Substitutions in an antibody Fv against a Rhizobium DUF982 domain-containing protein

The binder, an antibody Fv, covered a surface made mostly of loops on a DUF982 domain-containing protein from an unclassified Rhizobium. One loop offered an arginine and two aromatic rings, and a stretch near the C-terminus added polar, hydrophobic and basic side chains. All structures and binding effects described here were computed, and none was measured.

Target sequence: MDPKRWSRPIYFQASRYGEFRTVTNTSEAATALNTAWPIDRGRSLKTAKRTCQQVLSGKRPPSEARNAFIAAAVEANVYVKER

Starting design: VH: QVQLQESGPGLVKPSETLSLTCTVSGGSISAGFSSWGWIRQPPGKGLEWIGSIYSNGEAYYNPSLKSRVTISVDTSKNQFSLKMNSMTAADTAVYYCAREDIVVFEGGTTLSSFYSEYWGQGTLVTVSS VL: QSALTQPPSVSGAPGQRVAISCTGSSANIGAGAGVHWYQQLPRTAPKLLIYGNNKRPSGVPDRFSGSQSGTSASLVITGLQPEDEADYFCQSVDRSLEADVFGTGTKVTVL

This is the structural model for those sequences.
């Protein structure tokens, strides 16, 4: 399946002692939001999950999932870094 | 500039619960990616990390203390707190609160750690009958 | 057991160089997440001296330097001054314990 790649990766750390993970595409972002996210509620989290699904189905551009992921990370105090 | 101040009782009886509060001023407890830590030092001894908390309520604990420690945060009061149950004489120490900031290292695997940038002055807690 | 090992004391004359070792394992210093150093003057709170192995916060003199190699770290004080007489602690993450750990502490004495 097409993972819907991002032009610039994001580094994030979901837990204090966890390794940083690189997110390069919408599929990886959706997995992080659904399986290892430190909060289970939030407007930005809900929006990011929905946006990732719409991008993966071809309804929206991958950059919108990337932006929504960053907003969800800020909401959850998840450290994010762009390079 | 951020300042931290510990408050709470200086004397605790054996088997009772210690309760300390750290009040943060000169900055918001919710700002940035900082975490908020408790560290203790028995008289004449070294430093021991007790635990840390993020403004979202996520807390991490020293495994040797985890069964009897709870750290909490009240963002509306700009405070975070320590409760430690079942106090014994071995728990007599100066208790510090601190703001912890992240440092990130890049290489083959990206890694991070936290360092304590700002410390409170410390409060001595004595456990005695 | 969960502490980083430091020598209990080191000493030097004014103007000399002293080095403080901080020895750990692959689970902590060897994981490469950075070593931090604190200075504690008598009856005061610790103060950040070095973070991220070798970075100095504003206000820390350049005669303090840090390094990390393998499972060990080192703090070096050159041009030792009387006011450097204090306790020094290293700190690292420990990935296997999922904890922050401090070193055992080193008293620096200026002769």
């Amino acid at each position: 399946m097409d993972p819907k790649r991002w032009s610039r990766p994001i580094y994030f750390q979901a837990s204090r002692y966890g390794e940083f993970r690189t997110v390069t595409n919408t599929s990886e972002a959706a997995t992080a939001l659904n399986t290892a996210w430190p909060i289970d509620r939030g407007r930005s989290l809900k929006t990011a999950k929905r946006t990732c699904q719409q991008v993966l189905s071809g309804k929206r551009p991958p950059s919108e999932a990337r932006n929504a992921f960053i907003a969800a990370a800020v909401e959850a105090n998840v450290y994010v870094k762009e390079r | 500039q951020v300042q931290l101040q510990e408050s709470g009782p200086g004397l605790v009886k054996p088997s009772e619960t210690l309760s300390l509060t750290c009040t943060v001023s000169g900055g918001s407890i919710s700002a940035g990616f900082s975490s908020w830590g408790w560290i203790r030092q028995p008289p004449g001894k070294g430093l021991e990390w007790i635990g840390s908390i993020y403004s979202n309520g996520e807390a991490y604990y020293n495994p040797s203390l985890k069964s009897r420690v709870t750290i909490s945060v009240d963002t509306s009061k700009n405070q975070f707190s320590l409760k430690m149950n079942s106090m014994t004489a071995a728990d007599t120490a100066v208790y510090y609160c601190a703001r912890e900031d992240i440092v990130v290292f890049e290489g083959g695997t990206t890694l991070s750690s936290f360092y304590s940038e700002y410390w409170g002055q410390g409060t001595l807690v004595t456990v005695s009958s | 057991q969960s502490a980083l090992t430091q020598p209990p004391s080191v000493s030097g004359a004014p103007g000399q160089r002293v080095a403080i070792s901080c020895t750990g394992s692959s689970a902590n210093i060897g994981a490469g997440a950075g070593v931090h150093w604190y200075q504690q003057l008598p009856r005061t709170a610790p103060k950040l001296l070095i973070y991220g192995n070798n970075k100095r916060p504003s206000g820390v003199p350049d005669r303090f330097s840090g390094s990390q190699s393998g499972t060990s770290a080192s703090l070096v004080i050159t041009g030792l001054q009387p006011e450097d007489e204090a306790d020094y602690f290293c700190q690292s993450v420990d990935r296997s314990l999922e904890a922050d750990v401090f070193g055992t502490g080193t008293k620096v004495t200026v002769l």

Numbering runs sequentially along each chain and follows no antibody scheme. Binder residues are marked heavy or light, and all others belong to the target. At the start, target Arg16 formed salt bridges with heavy Glu100 and light Asp100, amid hydroxyl and aromatic groups from the heavy chain. CDR-L3 lay against Tyr17, while CDR-H3 spanned Phe20 and Tyr79.

Step 1 combined heavy p.Phe33Thr with light p.Arg95Gln, and predicted affinity stayed about level. Heavy Phe33 had rested against Asn77, Val78 and Tyr79, whereas threonine only grazed Tyr79. The glutamine lost light Arg95's salt bridge to Glu19 and hydrogen bond to the Tyr17 backbone. The contacts did not explain why these losses cost so little. The starting design remained the running best.

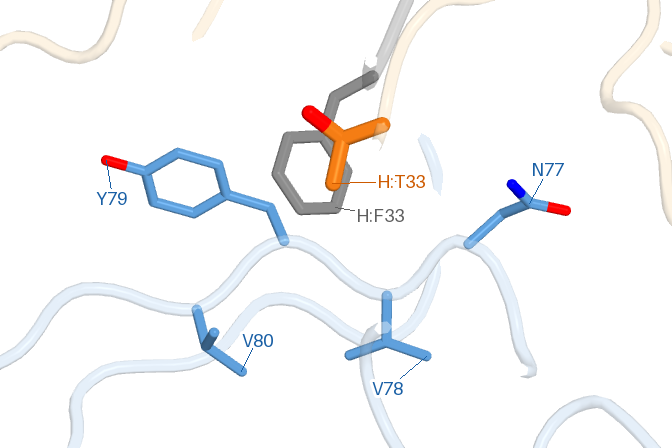
Heavy p.Phe33Thr near target Asn77, Val78 and Tyr79, with the old side chain gray, the new one orange and target residues blue. Throughout, dashed lines are the polar contacts of just the one model drawn; a bond that most other predictions lack is treated as absent in the text.

Step 2 paired heavy p.Phe33Ala with heavy p.Ile102Val, and the modelled interaction got weaker. Both original side chains had leaned on Tyr79, so shortening them may have left that ring poorly covered. The variant could not be placed reliably, however, and was dropped.

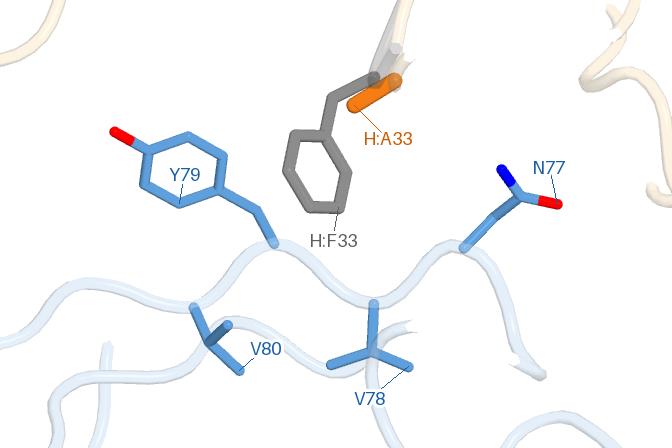
Heavy p.Phe33Ala laid onto the earlier design's pose, beside target Asn77, Val78 and Tyr79.

With heavy p.Tyr54Asp and heavy p.Phe114Leu in step 3, predicted affinity fell. Both rings had flanked Arg16, and the tyrosine had also hydrogen-bonded to it. Aromatic faces suit arginine's flat, charged end, so their loss was a plausible cause, although the new binding geometry was uncertain.

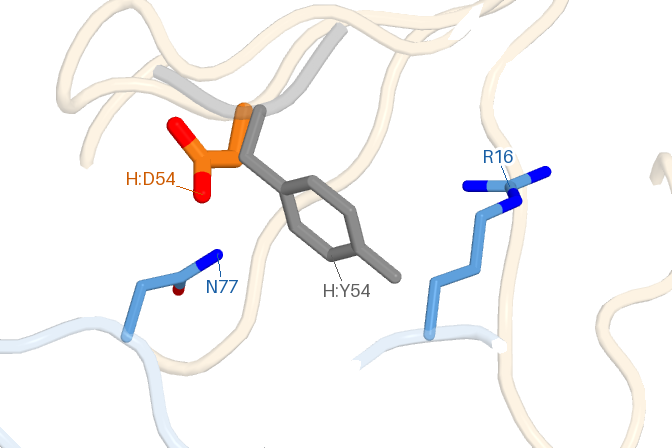
Heavy p.Tyr54Asp with target Arg16 and Asn77.

Step 4 introduced heavy p.Asn56Ser, and predicted affinity rose. A hydrogen bond to the Ala76 backbone gave way to one between the serine's backbone and Asn77. The smaller residue may have let CDR-H2 settle more comfortably there. This variant became the running best.

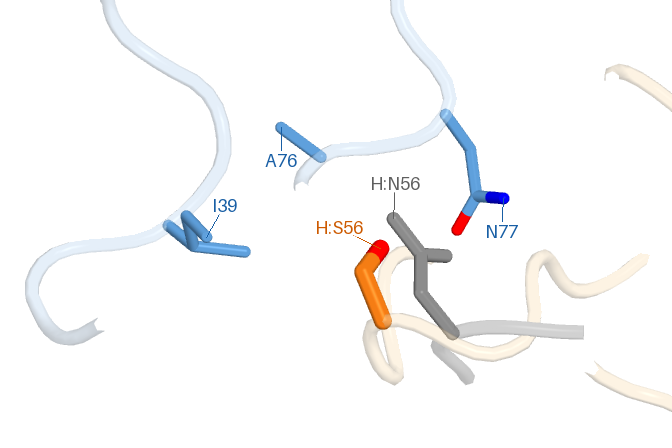
Heavy p.Asn56Ser with target Ile39, Ala76 and Asn77.

Heavy p.Gly32Ser and heavy p.Tyr60His, in step 5, left the modelled interaction about as strong. The serine lost glycine's backbone hydrogen bond to Asn77. The histidine still lay against Arg16 but no longer bonded to its backbone or met Tyr17. The binder shifted, and fresh contacts, such as heavy Tyr54 against Tyr79, perhaps compensated. Neither substitution was kept.

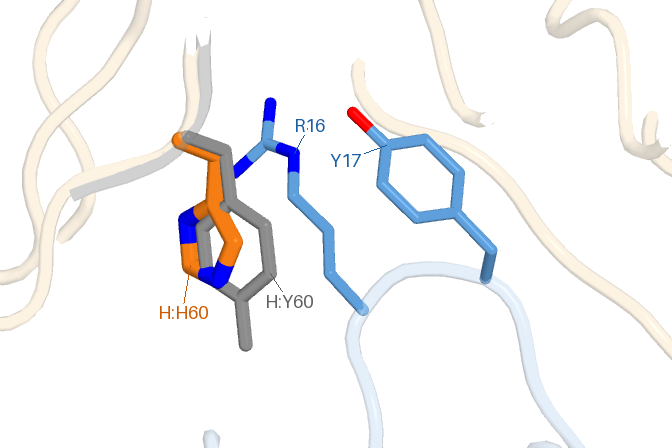
Heavy p.Tyr60His with target Arg16 and Tyr17, the old binder laid onto the new pose.

Step 6 tried heavy p.Phe114Tyr, and predicted affinity hardly moved. Either ring sat against Arg16, suggesting that the added hydroxyl was tolerated but offered little by itself. The running best stood.

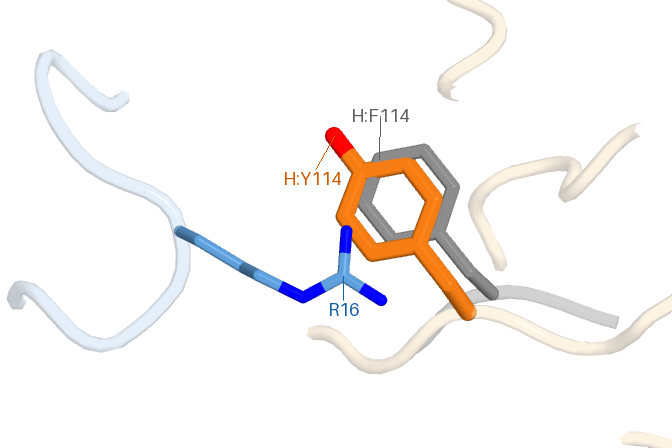
Heavy p.Phe114Tyr beside target Arg16.

After light p.Glu98Gly in step 7, the design was expected to bind about equally well. Glutamate had nestled against Tyr17, which glycine scarcely reached, so that contact appeared dispensable. The substitution was not retained.

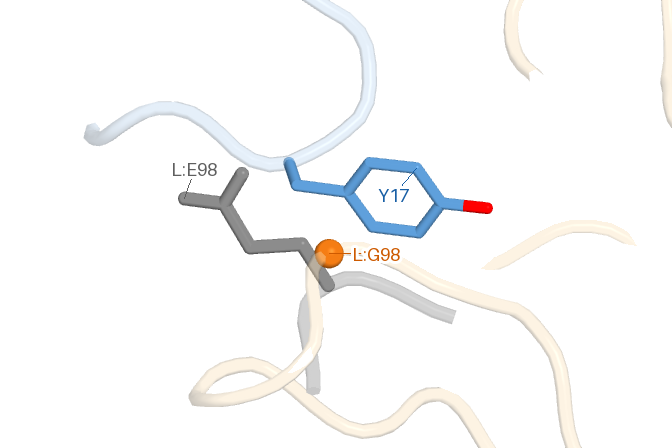
Light p.Glu98Gly beside target Tyr17.

Step 8 brought heavy p.Gly32Asp and heavy p.Ser56Asn, and predicted affinity fell sharply. The aspartate lost glycine's backbone bond to Asn77 and sat near the likewise negative Glu82. The restored asparagine bonded to Asn77, but the binder moved and heavy Tyr54 lost its hydrogen bond to Arg16. Charge repulsion and the reversal of step 4 may both have contributed.

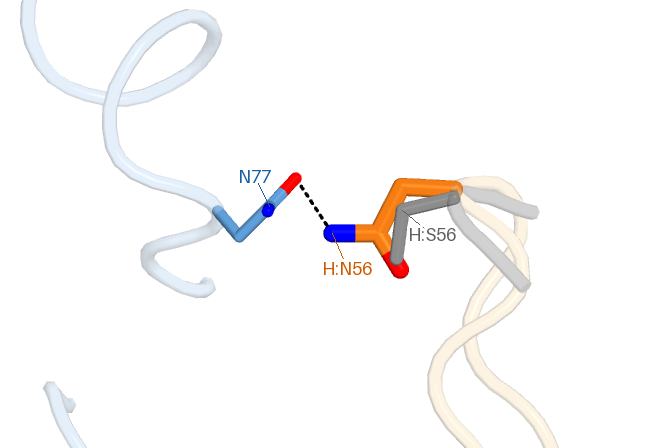
Heavy p.Ser56Asn beside target Asn77, the old binder laid onto the new pose.

In step 9, light p.Ala99Tyr and light p.Asp100Leu made the modelled interaction much weaker. Light position 99 only brushed Tyr17 before and after. Leucine, being nonpolar, could not replace aspartate's salt bridge to Arg16, and the hydrogen bonds to Tyr17 vanished too. Heavy Ser52 and heavy Tyr60 also lost their bonds to Arg16. Disruption of this network was the likely cause, though neither substitution was tested alone.

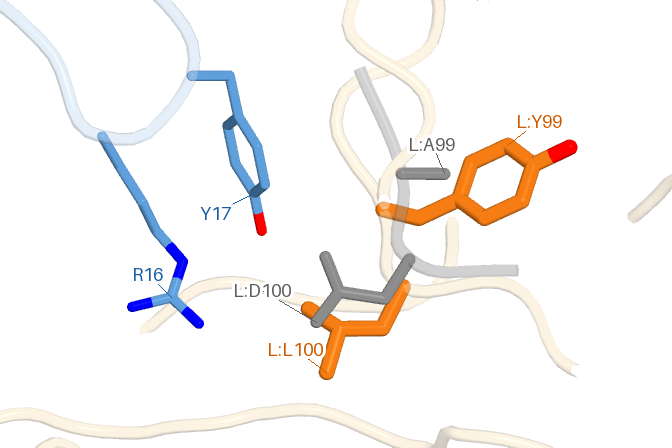
Light p.Asp100Leu and light p.Ala99Tyr with target Arg16 and Tyr17.

Step 10, heavy p.Ser112Arg, gave what was expected to be a far weaker binder. Serine had hydrogen-bonded to Gln13 while fitting against Phe20. No dependable arrangement emerged for the variant, but a long, positive side chain may have been hard to accommodate so near Arg16.

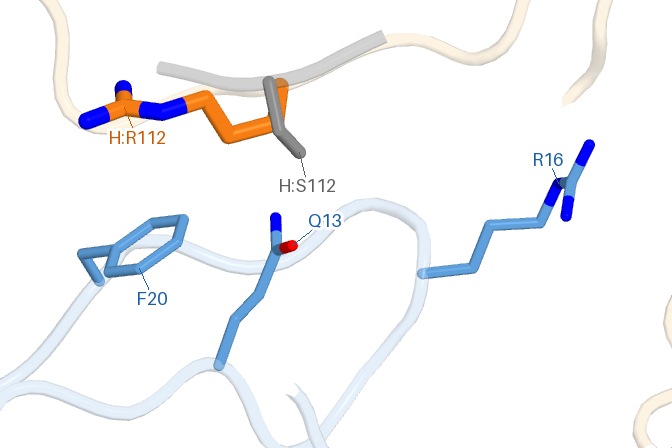
Heavy p.Ser112Arg with target Gln13, Arg16 and Phe20.

Heavy p.Leu111Val, in step 11, left predicted affinity essentially unchanged. Both side chains made only glancing contact with Phe20, so there was probably little to lose. The leucine stayed.

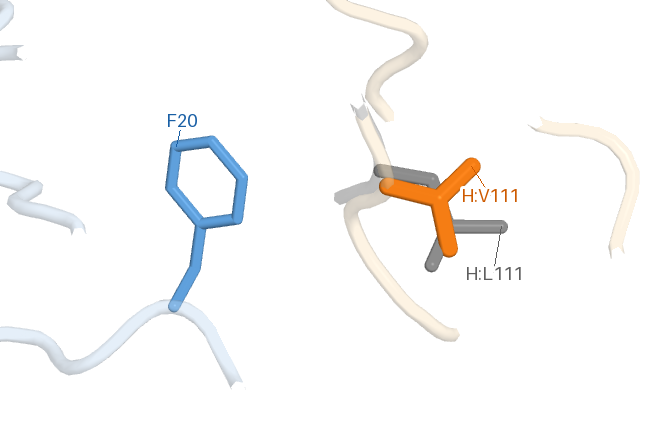
Heavy p.Leu111Val beside target Phe20.

Step 12 joined heavy p.Phe33Ile to heavy p.Tyr60Leu, and the modelled interaction weakened. Isoleucine kept contact with Tyr79 and traded Val78 for Asn77. Leucine still touched Arg16 and Tyr17 but lacked the hydrogen bond to the Arg16 backbone. That bond had also disappeared in step 5 without a net penalty, so its loss alone was an incomplete explanation.

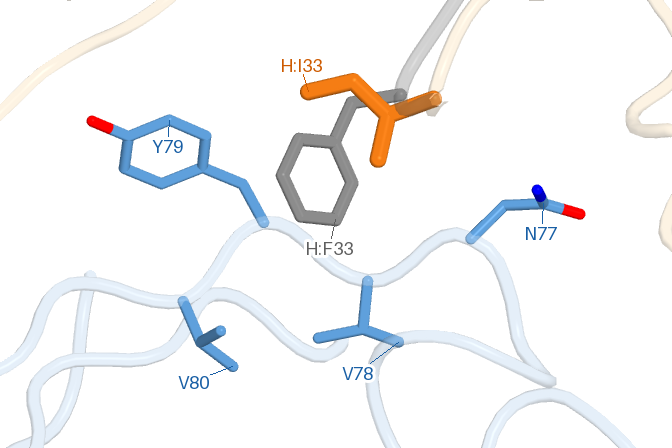
Heavy p.Phe33Ile with target Asn77, Val78, Tyr79 and Val80.

With heavy p.Leu111Phe and light p.Ala99Ile in step 13, predicted affinity held steady. Like their predecessors, the larger side chains merely skimmed Phe20 and Tyr17, respectively. Extra bulk at these margins apparently added little, and neither was adopted.

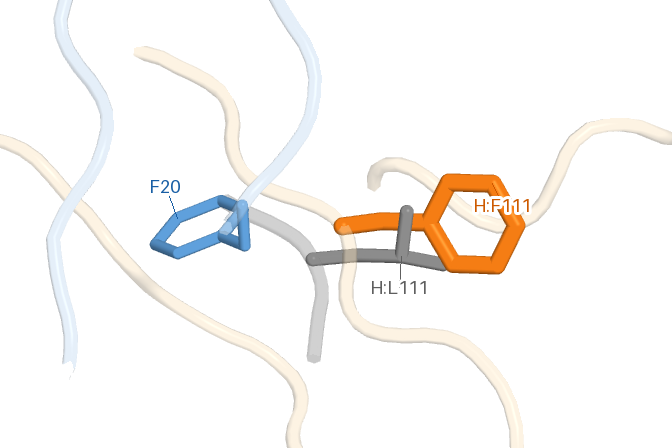
Heavy p.Leu111Phe beside target Phe20.

Step 14 combined heavy p.Thr110Ile with heavy p.Phe114Tyr, and the modelled interaction got stronger. Threonine had contacted Phe20, while the more hydrophobic isoleucine reached Tyr11 as well. Heavy Tyr114 stayed against Arg16, and a backbone bond to Asn77 passed from heavy Ser56 to heavy Ser34. Since the tyrosine alone had been neutral in step 6, the gain probably depended on the isoleucine, alone or in concert with it. Both entered the running best.

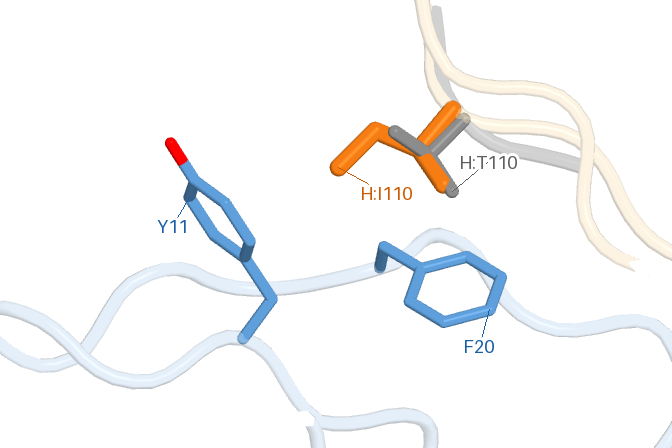
Heavy p.Thr110Ile with target Tyr11 and Phe20.

Heavy p.Ser34Pro and light p.Ala99Glu followed in step 15, and the result was expected to be a stronger binder. Proline kept the backbone bond to Asn77, and glutamate, like alanine, hardly met Tyr17. Elsewhere, heavy Ile110 gained a backbone-to-backbone hydrogen bond with Phe20, while heavy Tyr54 stopped resting against Arg16. Proline may have stiffened CDR-H1 in a useful shape, but the two effects could not be separated. Both substitutions were carried forward.

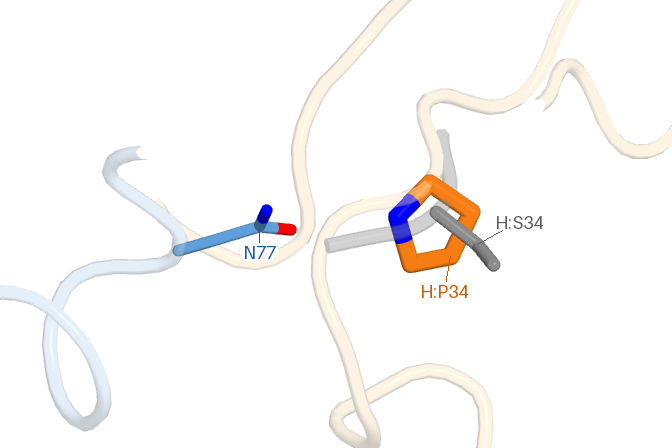
Heavy p.Ser34Pro beside target Asn77.

Step 16 introduced heavy p.Ile102Arg, and predicted affinity dropped steeply. Arginine retained the contact with Tyr79 and added a hydrogen bond to Gln13, but the backbone bonds from heavy Pro34 to Asn77 and heavy Ile110 to Phe20 were lost. Fitting a long, charged residue into this hydrophobic spot may have displaced the surrounding loops.

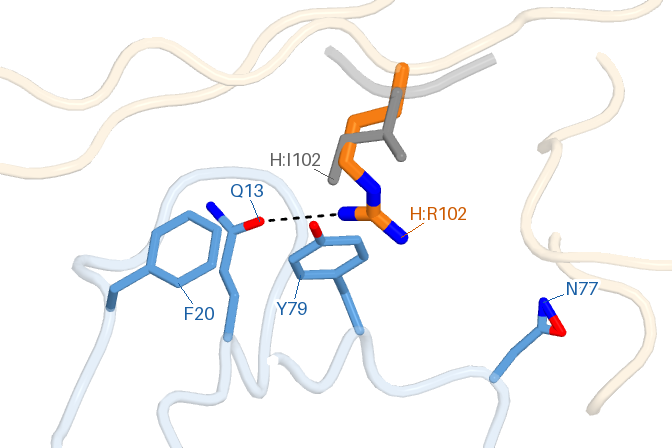
Heavy p.Ile102Arg with target Gln13, Phe20, Asn77 and Tyr79.

With heavy p.Ser52Asn in step 17, the modelled interaction became far weaker. Asparagine still hydrogen-bonded to Arg16 and now also pressed against it, while heavy Pro34 lost its bond to Asn77 and heavy Glu106 its salt bridge to Arg83. The pocket around Arg16 perhaps had no room for a larger side chain without strain elsewhere.

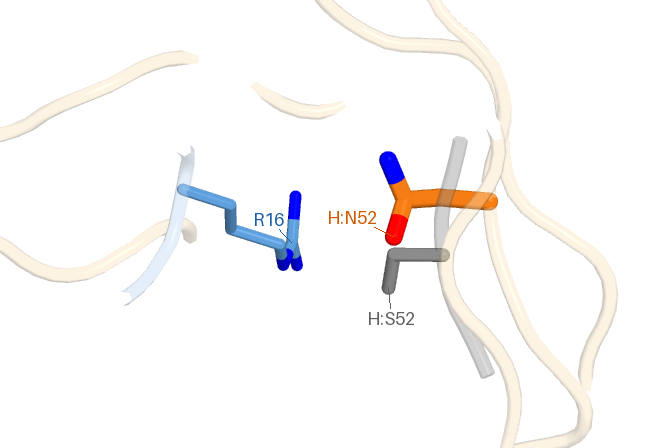
Heavy p.Ser52Asn beside target Arg16.

The best design overall came from step 15 and was expected to be a far stronger binder than the start. It carried p.Ser34Pro, p.Asn56Ser, p.Thr110Ile and p.Phe114Tyr on the heavy chain and p.Ala99Glu on the light chain, and its interface was predicted with confidence.

Final design: VH: QVQLQESGPGLVKPSETLSLTCTVSGGSISAGFPSWGWIRQPPGKGLEWIGSIYSSGEAYYNPSLKSRVTISVDTSKNQFSLKMNSMTAADTAVYYCAREDIVVFEGGTILSSYYSEYWGQGTLVTVSS VL: QSALTQPPSVSGAPGQRVAISCTGSSANIGAGAGVHWYQQLPRTAPKLLIYGNNKRPSGVPDRFSGSQSGTSASLVITGLQPEDEADYFCQSVDRSLEEDVFGTGTKVTVL

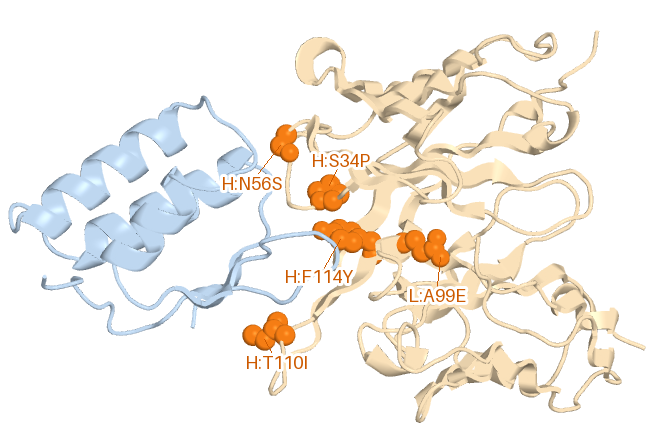
The whole final complex, with the target pale blue, the binder pale orange and side chains that differ from the start as orange spheres.

The predictions favored a close-fitting pocket around target Arg16, with acids at heavy 100 and light 100, small hydroxyl side chains at heavy 35 and 52, and aromatic rings at heavy 54, 60 and 114. Over Tyr11, Phe20 and Tyr79 they favored hydrophobic residues at heavy 102, 104 and 110, with serine at heavy 112. Near Asn77 they preferred serine at heavy 56, while proline at heavy 34 was tested only alongside light Glu99. Heavy Glu106 paired with Lys81 and Arg83, although it was never varied, nor were heavy 35, 100 and 104. Light 98 and heavy 111 tolerated change. The predictions argued against arginine at heavy 102 or 112 and asparagine at heavy 52. They also disfavored combinations that placed an acid near target Glu82, trimmed both heavy 33 and 102, or stripped Arg16 of its acidic or aromatic partners.